Client: The site on this ArnR1-like winged-helix domain-containing protein features a tyrosine in a loop between strands. How does the nanobody meet it?

Target sequence: MDDETLRLQFGHLIRILPTLLEFEKKGYEPSLAEIVKASGVSEKTFFMGLKDRLIRAGLVKEETLSYRVKTLKLTEKGRRLAECLEKCRDVLGS

Starting nanobody: QVQLAESGGGLVQAGGSLRLSCAASGRTDGLYDEGWFRQAPGKERDFVAGIIIEDSFTYYADSVKGRFTITRDNYKNTLYLQMDSLKPEDTAVYYCKGVLRIGPGPIFRRVWGQGTLVTVSS

Folding the sequences together gives this model.
């Protein structure tokens, strides 16, 4: 349960958190659908557990932007992790 | 840059009515949604009412439904909140919120007004 689960969590974290950080740096607030699209995580994975796990881990908070439109905001903990993962992502993409 | 300026707050007796205004100025062409929120002393800011500007779809918190009416003058870029049958528990600072759409995808930016105080006396 250990290695495969950790790999899945890392692969999701490195896609989602740096993506949220990029939006934050621009002062943008993406919908949940735009987060899924921009991060490349599957819709099923995101909505069937990953979003809630990120919230429970204290990495993001879900906020309502408009009627039936929600976003995720990085917490201070989430921002610090996203900064680390952004560097990791840059290394992996080079 | 969008600036929101609320007005119309004041003191009113329970059962009375009040009308709030929120004038939007600056680069308003991206406004997608506007709404009213309120914050009572020692409490978090709570949603009151909102409107999707493009299709004029309105939506309300349960606590104000049937008593409050949100409208918008799209020519003047001014949002209104008609508050009827006011109760002491409606006492709060009322804030106007704007949600701007940034580009073609569902990406947004939020902006807040300064707030206007509504006090409902028993």
């Amino acid at each position: 349960m250990d290695d495969e689960t950790l790999r899945l969590q890392f692969g999701h974290l490195i896609r989602i958190l740096p993506t949220l950080l990029e939006f934050e740096k621009k002062g943008y607030e993406p919908s949940l659908a735009e987060i899924v699209k921009a991060s490349g995580v599957s819709e099923k994975t995101f909505f069937m557990g990953l979003k809630d796990r990120l919230i429970r881990a204290g990495l993001v908070k879900e906020e309502t932007l408009s009627y039936r439109v929600k976003t995720l905001k990085l917490t201070e903990k989430g921002r610090r992790l996203a900064e680390c993962l952004e560097k990791c992502r840059d290394v992996l993409g080079s | 840059q969008v600036q929101l300026a609320e007005s119309g707050g004041g003191l009113v007796q329970a059962g009375g009515s009040l009308r709030l205004s929120c004038a939007a100025s600056g680069r308003t062409d991206g406004l997608y949604d506007e709404g009213w929120f309120r914050q009572a002393p020692g409490k978090e800011r709570d949603f009151v009412a909102g409107i999707i500007i493009e299709d004029s779809f309105t939506y309300y918190a349960d606590s104000v439904k049937g008593r409050f009416t949100i409208t918008r003058d799209n020519y003047k870029n001014t949002l209104y909140l008609q508050m009827d049958s006011l109760k002491p528990e409606d006492t709060a600072v009322y804030y106007c919120k704007g949600v701007l759409r940034i580009g073609p995808g569902p990406i947004f930016r939020r902006v807040w007004g300064q707030g206007t105080l509504v006090t409902v006396s028993s």

Consultant: With each chain numbered sequentially, that is target Y67, which lies against the binder's CDR2. CDR3 runs along target Y28, E29 and S31. All structures and binding effects here are computed, not measured.

Client: What about Y32→Q, Y59→W and I102→L? Y32 grazes target S66, Y59 packs on target Y67 and hydrogen-bonds to its backbone, and I102 touches target Y28.

Consultant: The combination is predicted to be very harmful. No reliable complex emerges, so blame cannot be assigned.

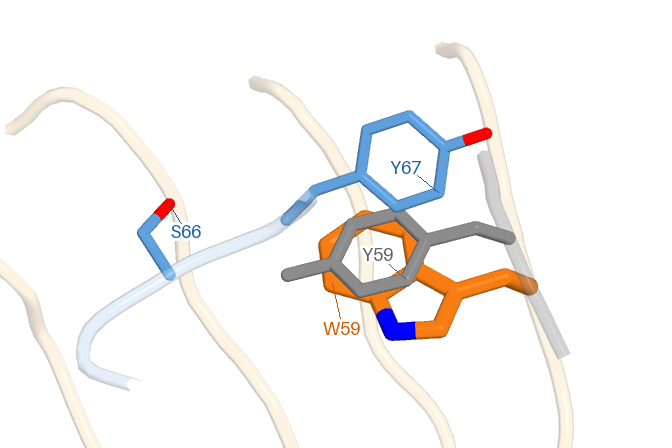
Y59→W near target S66 and Y67, with old side chains gray, new ones orange and target residues blue. These views use one predicted model apiece and draw its polar contacts as dashes; the text counts only contacts that most of the models share.

Client: And F108→Y? This CDR3 residue pairs backbones with target E29 and packs on target L65.

Consultant: That is predicted to be harmful. Tyrosine keeps both contacts, but binder R110 loses its backbone hydrogen bond to target E29. The added hydroxyl may nudge the loop.

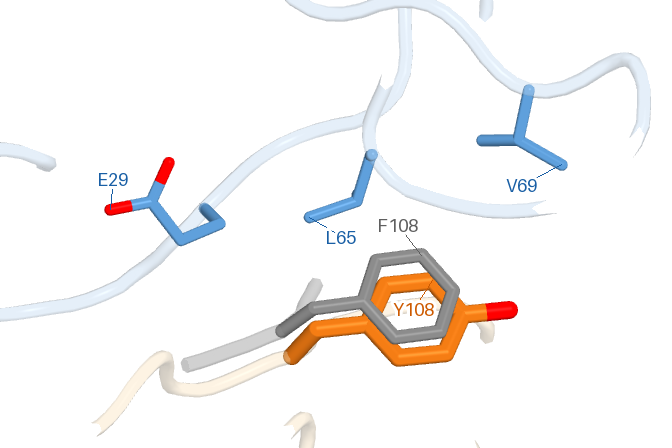
F108→Y near target E29, L65 and V69.

Client: What of G30→S with K97→A? G30 has no steady contact, while K97 hydrogen-bonds to target L65's backbone.

Consultant: The pair is predicted to be helpful and becomes the working design. Neither new residue holds the target, and some CDR3 contacts go, but the framework engages: binder F37 packs on target E63, binder R45 forms a salt bridge with it, and binder F47 meets target T64. Removing the long lysine may let this strand settle closer, though neither replacement is isolated.

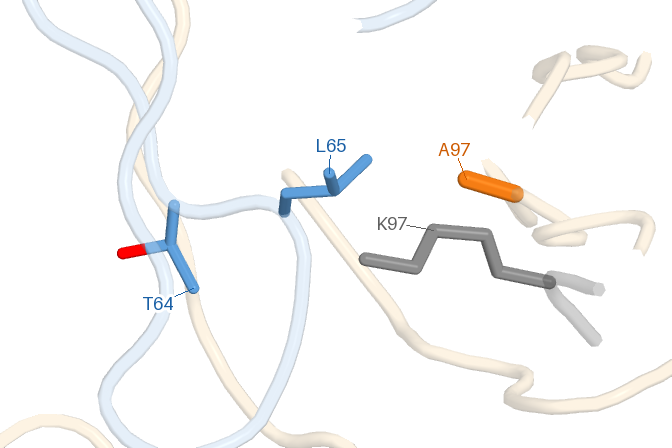
K97→A near target T64 and L65.

Client: How about I52→Y, F108→K and R109→A? I52 brushes target S66 and Y67, F108 pairs with target E29, and R109 touches target Y28 and the backbone of target K26.

Consultant: This variant is predicted to be very harmful. Y52 packs on target Y67 and K108 keeps the pairing, but A109 loses the bond to target K26, and binder D33 loses its bond to target S66. Lysine may also be a poor neighbor for hydrophobic target L65.

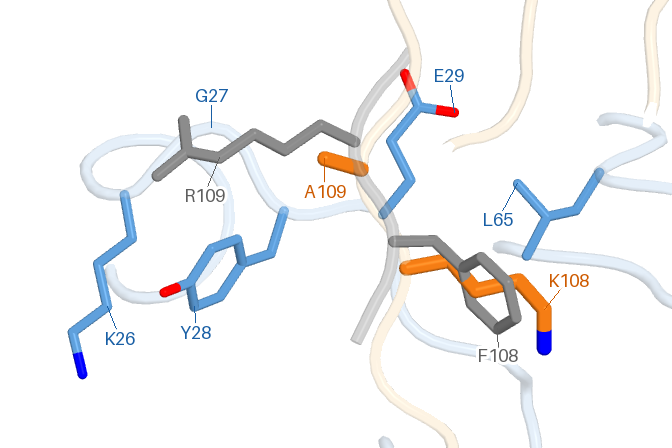
F108→K and R109→A near target K26, Y28, E29 and L65.

Client: And I52→L, F57→D and P106→R? I52 skims target S66 and Y67, F57 rests on that tyrosine, and P106 grazes target E34.

Consultant: Together they are predicted to be harmless, without gain, and are not kept. D57 lets go of target Y67, L52 packs there instead, and R106 pairs backbones with target S31. Gains and losses may cancel.

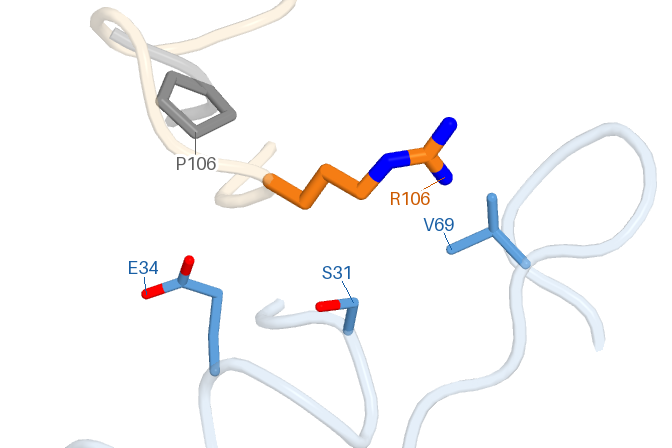
P106→R near target S31, E34 and V69.

Client: What about G105→R alone, where glycine has no steady contact?

Consultant: It is predicted to be harmless. Arginine finds no lasting partner either, and the working design stays unchanged.

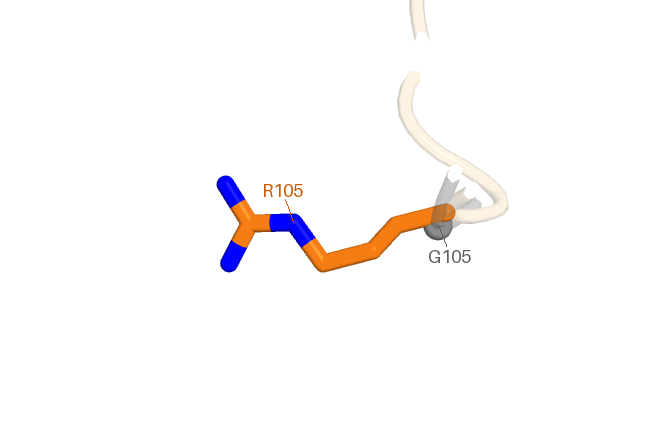
G105→R, with no target residue close enough to draw.

Client: Consider I107→L, R109→Q and R110→H. I107 and R109 touch target Y28, and R110 forms salt bridges with target E29 and E63.

Consultant: These are predicted to be very harmful, leaving no dependable placement. Histidine is shorter and mostly neutral, so lost charge pairing is one possible cause.

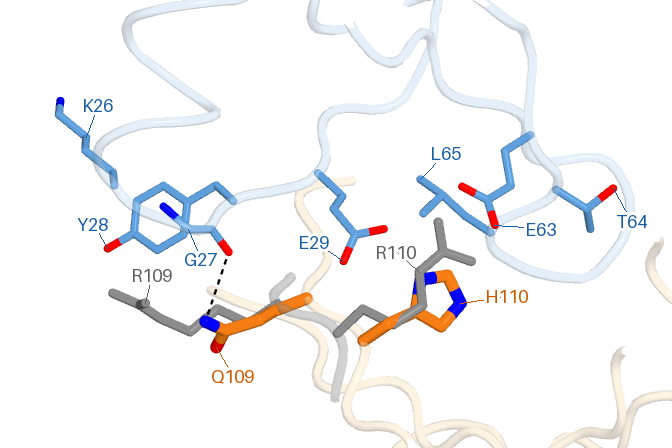
R110→H and R109→Q near target Y28, E29 and E63.

Client: And D33→N, I52→M and Y59→L? D33 hydrogen-bonds to target S66, while Y59 and, lightly, I52 touch target S66 and Y67.

Consultant: The set is predicted to be very harmful, and its position on the target becomes uncertain. All three face the same target loop, whose grip may fail.

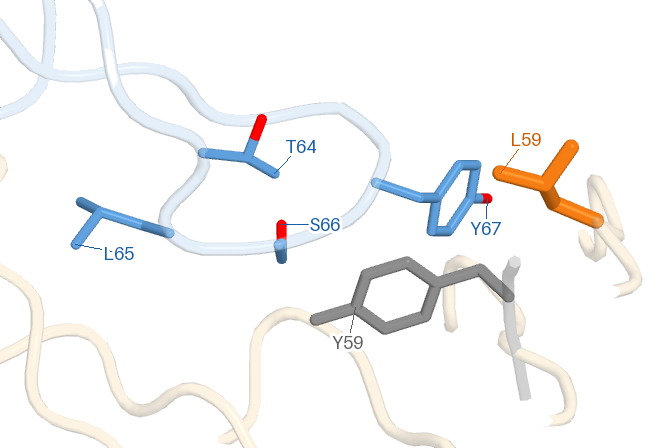
Y59→L near target S66 and Y67.

Client: What of G105→R with P106→D and R109→M? G105 is free, P106 grazes target E34, and R109 touches target K26 and Y28.

Consultant: This combination is predicted to be helpful and is carried forward. R105 forms a salt bridge with target E34, D106 pairs backbones with target S31, and M109 still packs on target Y28. Binder I107 also gains target F23 and E34. Since G105→R alone changes little, its companions probably help position the loop.

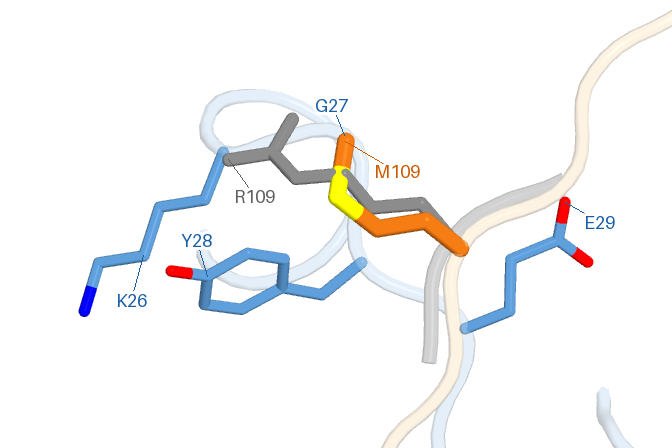
R109→M near target K26, G27, Y28 and E29.

Client: And D106→N with F108→L? D106 holds target S31, while F108 pairs with target E29 and packs on target L65 and V69.

Consultant: The pair is predicted to be harmful. N106 releases target S31, and L108 no longer reaches target V69. Binder R105 and I107 both lose target E34, suggesting that the loop loosens.

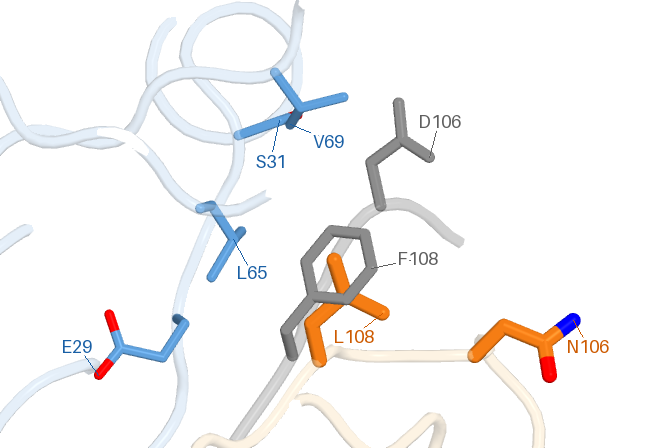
F108→L and D106→N near target E29, S31, L65 and V69.

Client: How about Y59→V and F108→D? Their rings cover target Y67 and L65, respectively.

Consultant: This is predicted to be very harmful, with no credible docking. Valine is much smaller, and aspartate puts negative charge near a leucine and acidic target E29; either could be responsible.

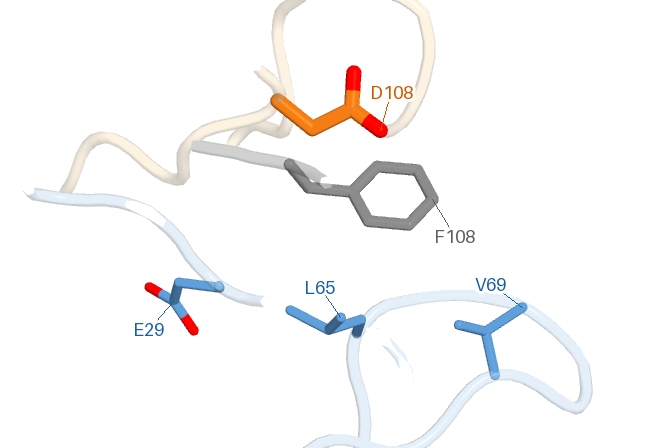
F108→D laid onto the working design's pose, near target E29, L65 and V69.

Client: And I107→M with R110→Y? I107 sits among target F23, Y28 and E34, and R110 bridges target E29 and E63.

Consultant: Together they are predicted to be very harmful, and no arrangement can be trusted. Tyrosine cannot form salt bridges, and flexible methionine may fit the aromatic patch less snugly.

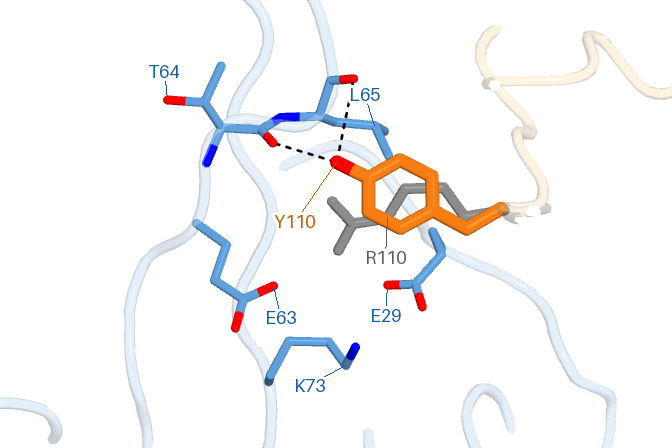
R110→Y near target E29, E63, T64, L65 and K73.

Client: What about Y59→T alone? Y59 packs on target S66 and Y67 and bonds to the latter's backbone.

Consultant: By itself, it is predicted to be very harmful. Threonine makes no steady contact, and the framework loses target E63 and T64. Tyrosine's ring and far-reaching hydroxyl apparently help set the whole binder's position.

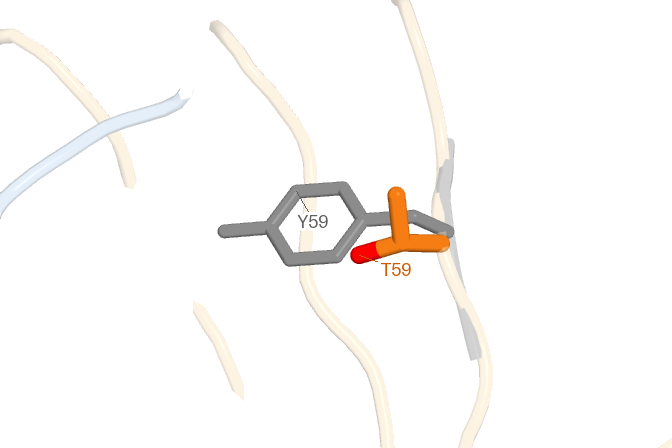
Y59→T with the old binder laid onto the new pose and no target residue close enough to draw.

Client: And D33→W with I107→V? D33 hydrogen-bonds to target S66, and I107 touches target F23, Y28 and E34.

Consultant: These are predicted to be very harmful. V107 keeps its partners, whereas W33 packs on target S66 without the hydrogen bond, and the framework contacts with the target strand vanish. Tryptophan's bulk is a plausible but unisolated cause.

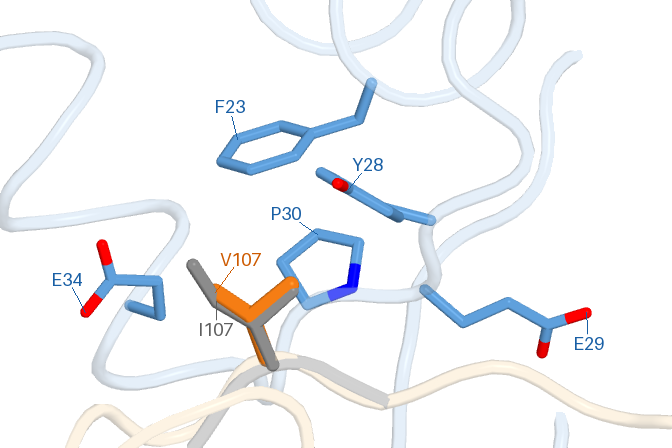
I107→V near target F23, Y28 and E34.

Client: Consider I52→S, R105→Y and R110→H. I52 brushes target S66 and Y67, R105 pairs with target E34, and R110 with target E29 and E63.

Consultant: The variant is predicted to be very harmful. S52 and Y105 hold nothing steadily, and H110 hydrogen-bonds to target E29 but misses target E63. The framework also leaves the strand. Losing both arginines' salt bridges probably contributes.

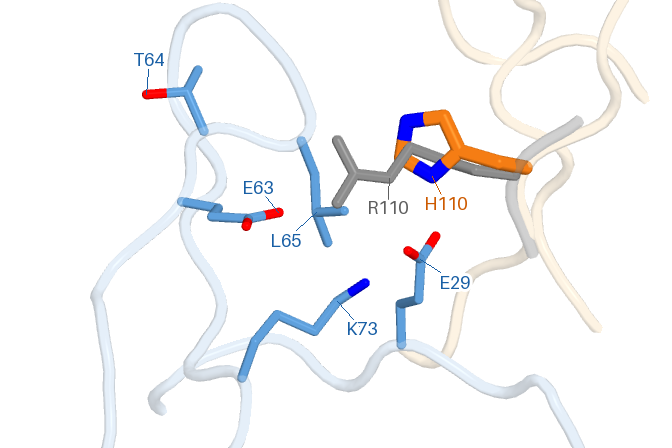
R110→H near target E29, E63, T64, L65 and K73.

Client: And Y59→L with R105→V? Y59 grips target S66 and Y67, and R105 pairs with target E34.

Consultant: This pair is predicted to be very harmful, giving no convincing complex. Neither new side chain can hydrogen-bond, and the result fits the sensitivity seen with Y59→T.

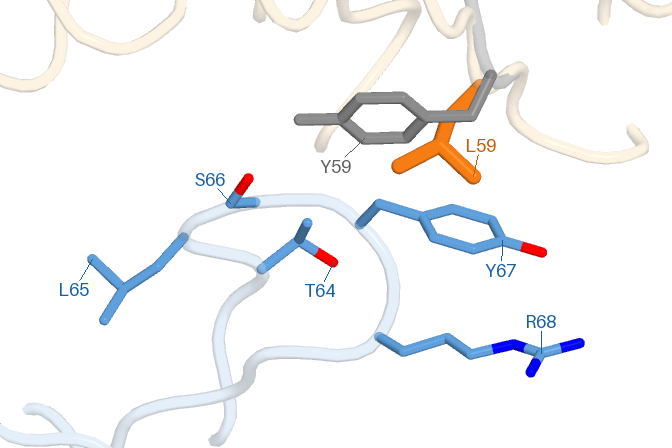
Y59→L laid onto the working design's pose, near target S66, Y67 and R68.

Client: What of Y32→A and F108→L? Y32 only grazes target S66, while F108 contacts target E29, L65 and V69.

Consultant: They are predicted to be very harmful, with the docking unresolved. The earlier variant containing L108 suffers less, so Y32 might support the binder's own loops; its faint target contact explains little.

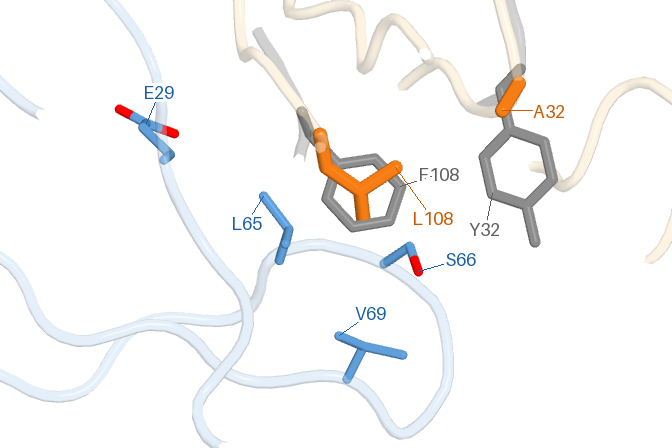
F108→L and Y32→A near target E29, L65, S66 and V69.

Client: And D106→E? D106 packs on target S31 and pairs with its backbone.

Consultant: That replacement is predicted to be helpful and is kept. Glutamate preserves both contacts and adds another hydrogen bond to target S31, probably because it reaches farther with the same charge.

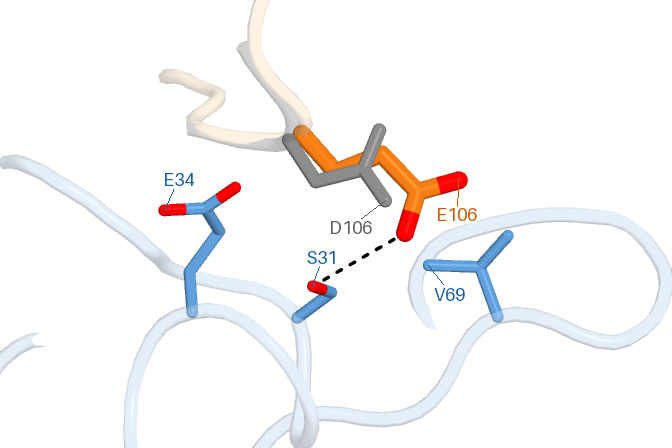
D106→E near target S31, E34 and V69.

Client: Which design is best overall?

Consultant: This one, with G30→S, K97→A, G105→R, P106→E and R109→M. Its predicted binding is far better than the start's, and the modelled interface is confident.

Final nanobody: QVQLAESGGGLVQAGGSLRLSCAASGRTDSLYDEGWFRQAPGKERDFVAGIIIEDSFTYYADSVKGRFTITRDNYKNTLYLQMDSLKPEDTAVYYCAGVLRIGPREIFMRVWGQGTLVTVSS

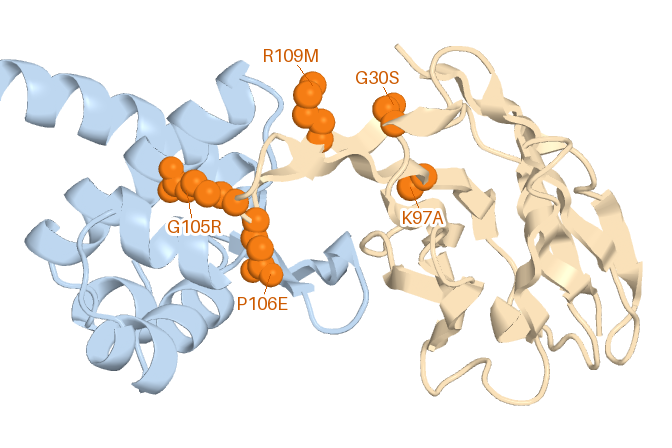
The final complex, with the target pale blue, the binder pale orange and side chains changed from the start as orange spheres.

Client: So what does this target want from a binder?

Consultant: The predictions most clearly favor binder Y59 against target S66 and Y67, an unmodified phenyl ring at binder 108 over target L65, and glutamate at binder 106 beside target S31.

Less directly, since the evidence comes from combined replacements, they favor binder D33 at target S66, binder I107 against target F23 and Y28, and arginines at binder 110 for target E29 and E63 and at binder 105 for target E34. A small residue at binder 97 accompanies framework contact through F37, R45 and F47, and methionine serves at binder 109 against target Y28.

The predictions argue against shrinking binder Y59 or adding a hydroxyl to binder F108 and, more tentatively, against charge at binder 108, bulk at binder 33, removing binder Y32 or neutralizing binder R110.